# A three-helix minibinder for a Legionella Vir protein

Let us begin with the surface the binder covers. The target is a Vir protein from Legionella, possibly just one domain of it, and the site is largely helical, with greasy patches set among arginines and lysines. Every structure and binding effect here is a computational prediction; nothing is measured in a laboratory.

Our target is: MYQETMSSSSSDIRKAERRIDLLFSKFAAFYGHVWRSQFKDEVFLKFAKKEWQEALSEFADSVLTKAILNCRDFYELPPTLPQLMQCCRQIKKQTTFHVVKEGYVPANKELVESCLQRCKEFLGR

Our starting binder is: SDSLEDIVLALLRVVLQPGATEENVQDEARAEYMFEGGEDPDEPEVRYKIRRLAEIVMEVVREYLQ

The binder's helices 1 and 3 flank the target helix carrying Cys115, Cys119 and Phe122, while helix 2 lies against target Leu22 and Thr65. Each variant is built on, and compared with, the best design so far, the incumbent.

## The hydrophobic patches

Here we examine Leu53Ile, in binder helix 3. Predicted binding is essentially unaffected. Isoleucine meets target Cys119, Phe122 and Leu123, just as leucine does, so this patch seems to accept either shape, although the binder shifts. We keep leucine.

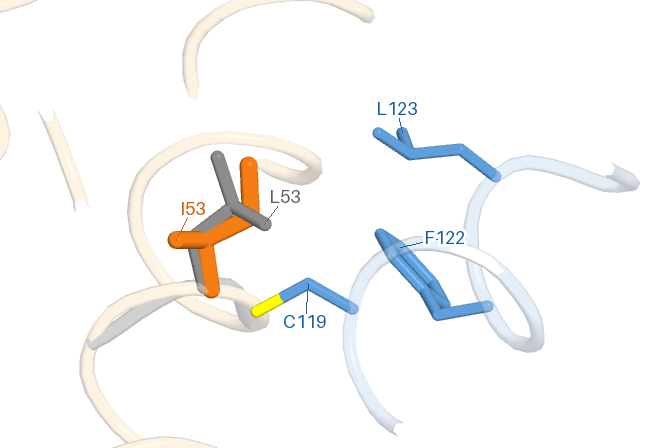
Leu53Ile near target Cys119, Phe122 and Leu123, the old binder overlaid on the new pose, with the old side chain gray, the new orange and target residues blue. Only one of the repeated predictions is pictured each time, with dashes for its possible hydrogen bonds; the description keeps to bonds found in a majority of the models.

Next we assess Leu4Phe, Phe35Tyr and Glu59Asp together; this variant is predicted to bind far less strongly. No reliable bound arrangement emerges. In the incumbent, Leu4 nestles against target Leu116 and Leu123, Phe35 against Leu22 and Leu64, and Glu59 pairs with Arg118. Extra bulk, an added hydroxyl or a shorter acid could each be responsible.

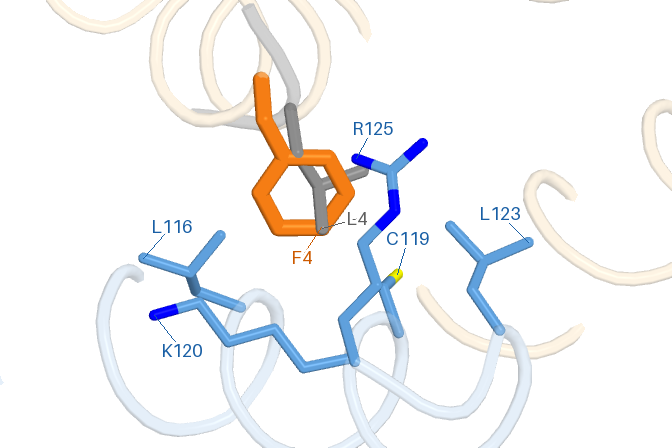
Leu4Phe, overlaid on the incumbent's pose, near target Leu116, Cys119, Lys120, Leu123 and Arg125.

Met34Phe, compared with the incumbent, is predicted to enhance affinity greatly. From helix 2, methionine touches target Leu22, Lys26 and Thr65. Phenylalanine keeps these and also reaches Ile68 and Leu69, so the broad, rigid ring probably fills this hydrophobic patch more completely. Across the interface, binder Val14 now meets target Phe97, and Arg13 meets Tyr104. This variant becomes the incumbent.

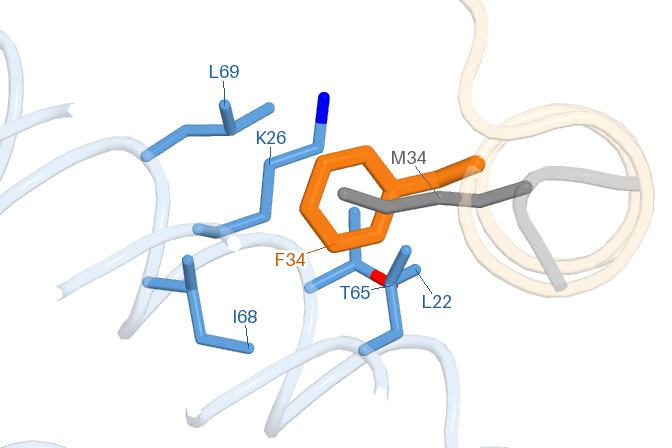
Met34Phe among target Leu22, Lys26, Thr65, Ile68 and Leu69.

## The charged rim and its neighbours

A substitution in the loop after helix 2, Asp40Glu, sharply weakens predicted binding. Aspartate forms a salt bridge with target Arg72; glutamate finds no lasting partner, and the binder shifts. The charge is identical, so the lesson seems to be geometry: one extra methylene can misplace a carboxylate.

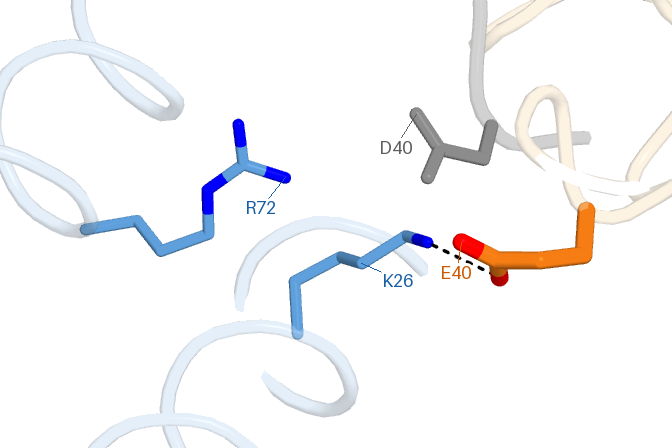
Asp40Glu beside target Lys26 and Arg72.

Now we examine Asn24Glu, Phe34Lys and Val60Asp together. Modelled binding is greatly diminished. Binder position 24 leaves target Phe97, and Lys34 abandons the patch the ring filled. Asp60 does gain a hydrogen bond to target Ser114 and a salt bridge with Arg118, but the binder moves. Losing the ring is a plausible cause, though it is not isolated.

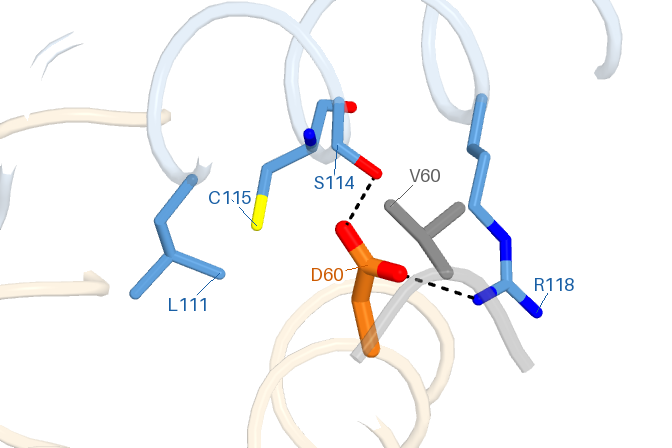
Val60Asp near target Leu111, Ser114, Cys115 and Arg118.

For Glu5Arg, in helix 1, the prediction is much weaker binding than the incumbent's. Arginine still lies against target Leu116 and even adds a salt bridge with Glu113. But the binder shifts, and its Val8 and Leu12 lose target Cys119 and Ala107, respectively. The new ion pair may come at the expense of packing along the helix.

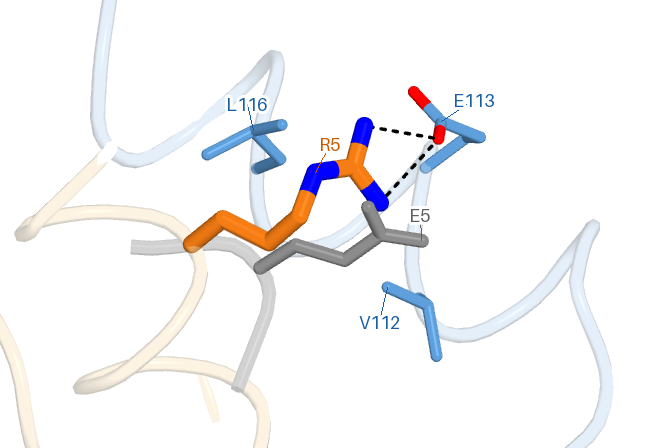
Glu5Arg near target Val112, Glu113 and Leu116.

Leu9Phe, Asn24Trp and Ala31Thr together are predicted to reduce affinity greatly. Phe9 meets target Val112, as leucine does, but Trp24 loses Phe97. Where Ala31 sits snugly against target Asp61 and Ser62, threonine only grazes Ser62. All three side chains grow and the binder shifts, which suggests crowding without telling us where.

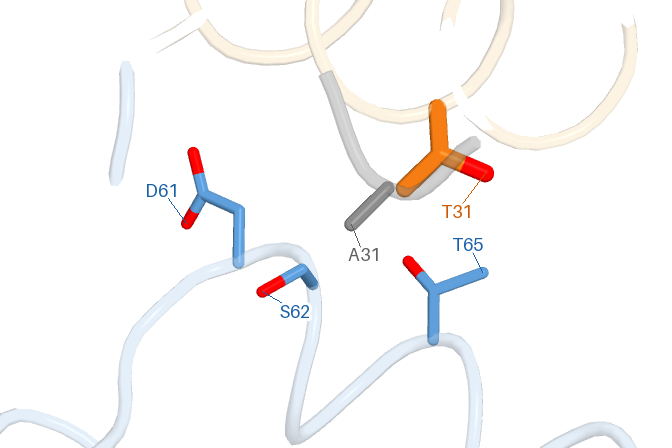
Ala31Thr near target Asp61, Ser62 and Thr65.

## The Phe97 loop and the flanking lysines

Another loop substitution, Ala20Val, weakens binding in the model. Both side chains touch target Phe97, but with valine, binder Arg13 loses target Val99 and Phe34 loses Leu69. Perhaps the branched side chain nudges its surroundings while adding no new partner.

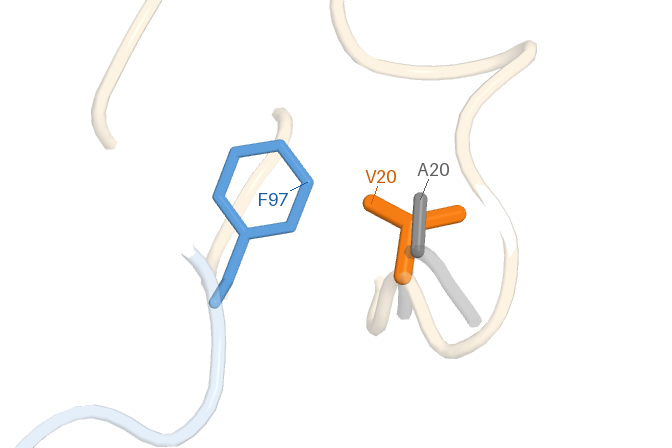
Ala20Val beside target Phe97.

Here we examine Lys49Tyr, in helix 3. Predicted binding is about unchanged. Lysine rests on target Phe122, whereas tyrosine rests on Leu123. Elsewhere, binder Gln17 gains target Val100 and Glu59 loses its salt bridge with Arg118. The exchanges appear to balance, and lysine stays.

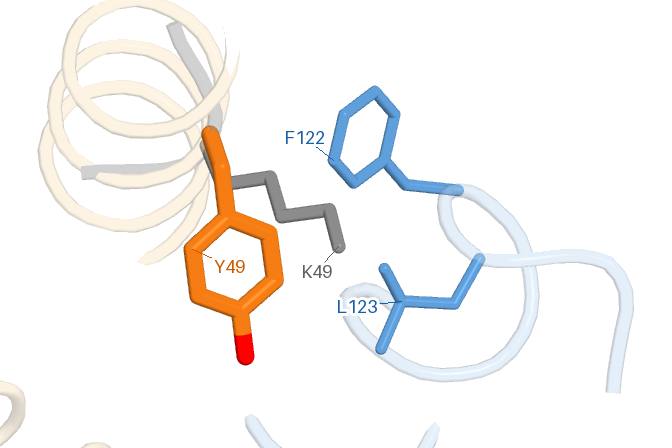
Lys49Tyr near target Phe122 and Leu123.

We turn to Asp27Gly, in helix 2; this variant is expected to bind far less strongly. Aspartate pairs with target Lys66, while glycine makes no stable contact, and the binder slips away from target Phe97 and Tyr104. Glycine also tends to destabilize helices, so we may be losing both an ion pair and its support.

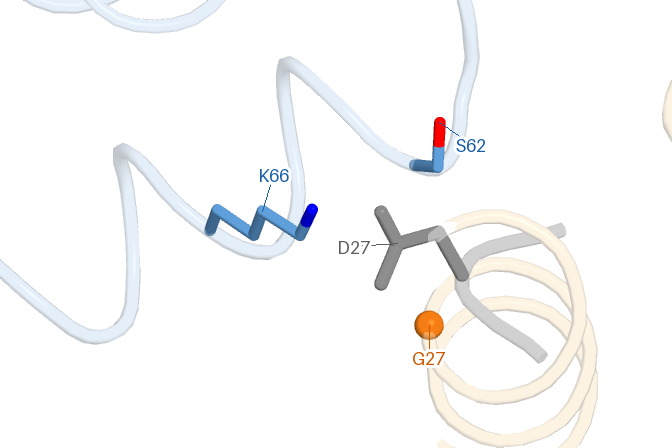
Asp27Gly near target Ser62 and Lys66.

## Around target Arg118

Pro18Glu, Glu23Ala and Val60Ser, taken together, are predicted to enhance affinity. Binder position 18 only brushes target Phe97 before and after, and position 23 has no regular partner either way. Val60 lies against target Ser114, Cys115 and Arg118; serine trades that packing for a hydrogen bond to Arg118. That is an appealing explanation, but the other substitutions could act through the binder's fold. All three pass into the new incumbent.

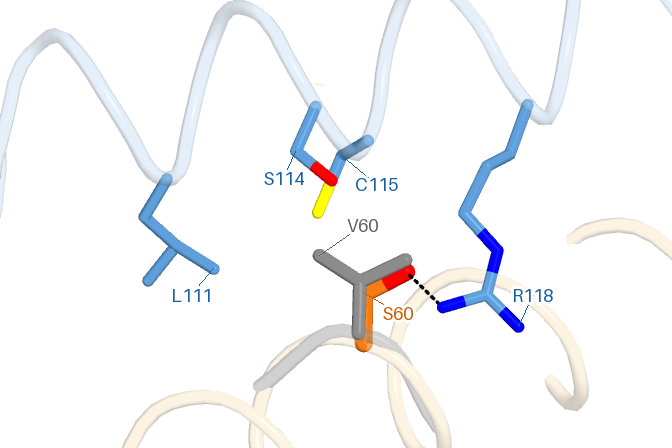
Val60Ser near target Leu111, Ser114, Cys115 and Arg118.

A set spanning all three helices, Val14Leu, Ala29Leu and Arg62Glu, severely weakens predicted binding. The model cannot place this binder with confidence. Of the original residues, only Val14 has a steady partner, target Phe97, so it is tempting to blame that position, but this variant cannot settle the matter.

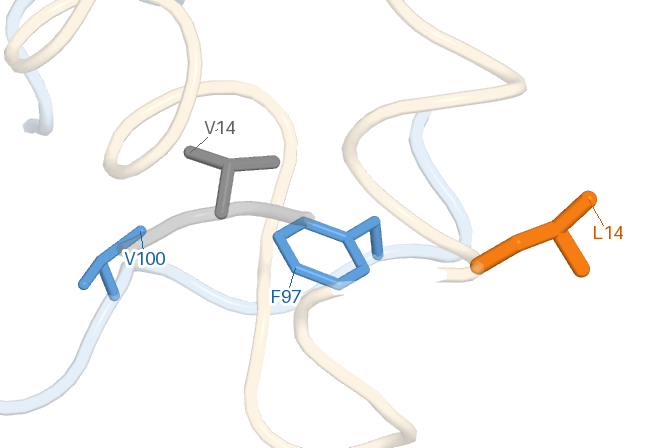
Val14Leu, overlaid on the incumbent's pose, near target Phe97 and Val100.

Now we examine binder Arg62Glu alone. Predicted binding is again greatly diminished, with no dependable placement. This substitution is therefore enough to do the damage, and the two leucines remain unjudged. Arg62 has no persistent target partner, so contacts do not explain the result. Reversing its charge might disturb an already acidic binder.

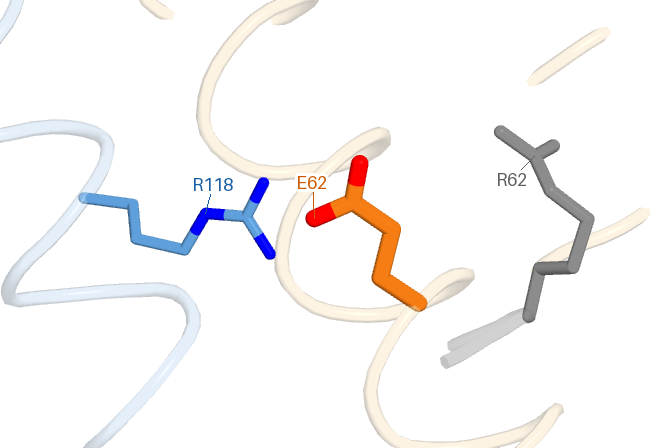
Arg62Glu, overlaid on the incumbent's pose, with target Arg118.

## The docking faces of helices 1 and 2

We assess Leu4Asp, Val14Phe and Asp40Thr together; the variant is predicted to bind far less strongly. Leu4 spans target Leu116, Cys119, Lys120, Leu123 and Arg125, while aspartate retains only Leu123. Phe14 meets target Ala60 instead of Phe97, and Thr40 gives up the Arg72 salt bridge for a glancing touch on Leu69. Any of these losses could contribute.

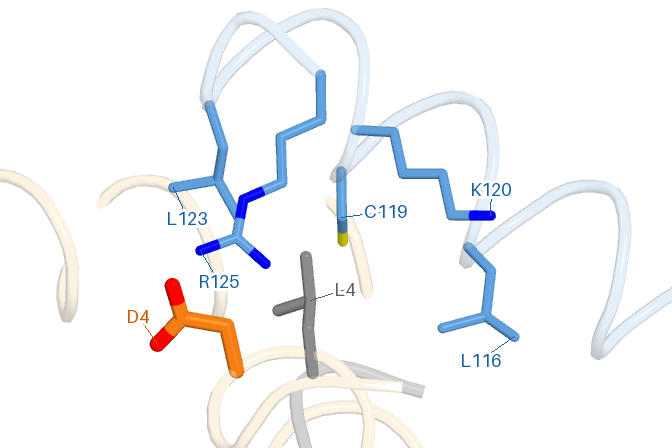
Leu4Asp near target Leu116, Cys119, Lys120, Leu123 and Arg125.

Ala31Glu, Arg52Lys and Glu63Leu, compared with the incumbent, are predicted to reduce affinity greatly. No trustworthy complex results, so we reason from the old contacts. Glu31 would bring an acid beside target Asp61, Lys52 might cover Phe122 less well, and Leu63 cannot form the salt bridge with Arg118. We cannot separate these effects.

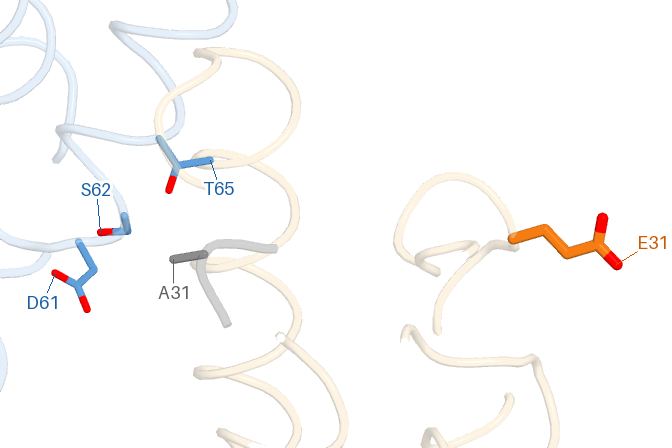
Ala31Glu, overlaid on the incumbent's pose, near target Asp61, Ser62 and Thr65.

A helix 1 substitution, Leu9Glu, leaves predicted binding about as it is. Glutamate still leans on target Val112, presumably through its methylenes, suggesting a partly exposed position. Binder Gln17 gains a hydrogen bond to the backbone of target His98, while Tyr64 loses its hydrogen bond to Asn108. We keep leucine.

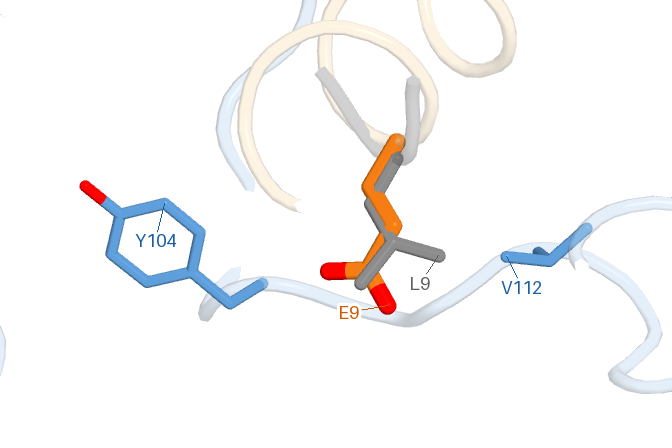
Leu9Glu near target Tyr104 and Val112.

## The whole interface

The best design carries Met34Phe, Pro18Glu, Glu23Ala and Val60Ser, and is predicted to bind far more strongly than the starting binder.

Its sequence is: SDSLEDIVLALLRVVLQEGATEANVQDEARAEYFFEGGEDPDEPEVRYKIRRLAEIVMESVREYLQ

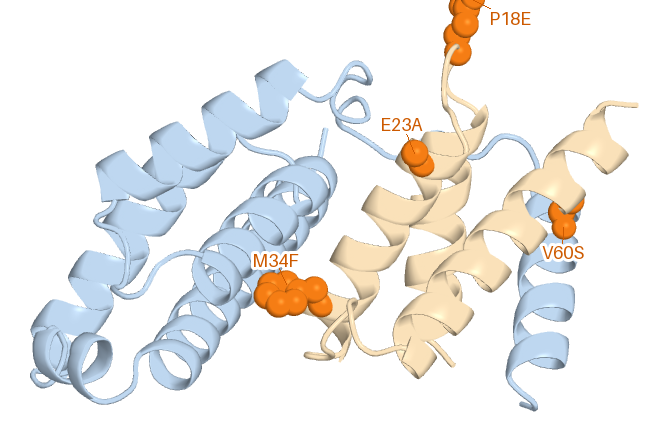
The final complex, with the target pale blue, the binder pale orange and side chains that differ from the start as orange spheres.

So what does this target want? The predictions favor an aromatic ring at binder position 34, covering target Leu22, Ile68 and Leu69, with Phe35 alongside. They retain hydrophobic side chains at binder positions 4, 8, 12, 53 and 56, against the target helix running from Leu111 to Leu123, though most are not tested individually.

Around that core, they favor binder Asp27 facing target Lys66, and Asp40, with its short reach, facing Arg72. Target Arg118 is met by binder Glu59, Glu63 and Ser60, the serine being supported only as part of a set. Alanine is preferred to valine at binder position 20 and, less certainly, to larger residues at 31. Positions 9, 49 and 53 each tolerate an alternative without clear gain.

Finally, the predictions argue against lengthening or removing the acids at binder positions 40 and 27, and against reversing the charges at 5 and 62, even when the change creates a salt bridge or seems not to touch the target at all.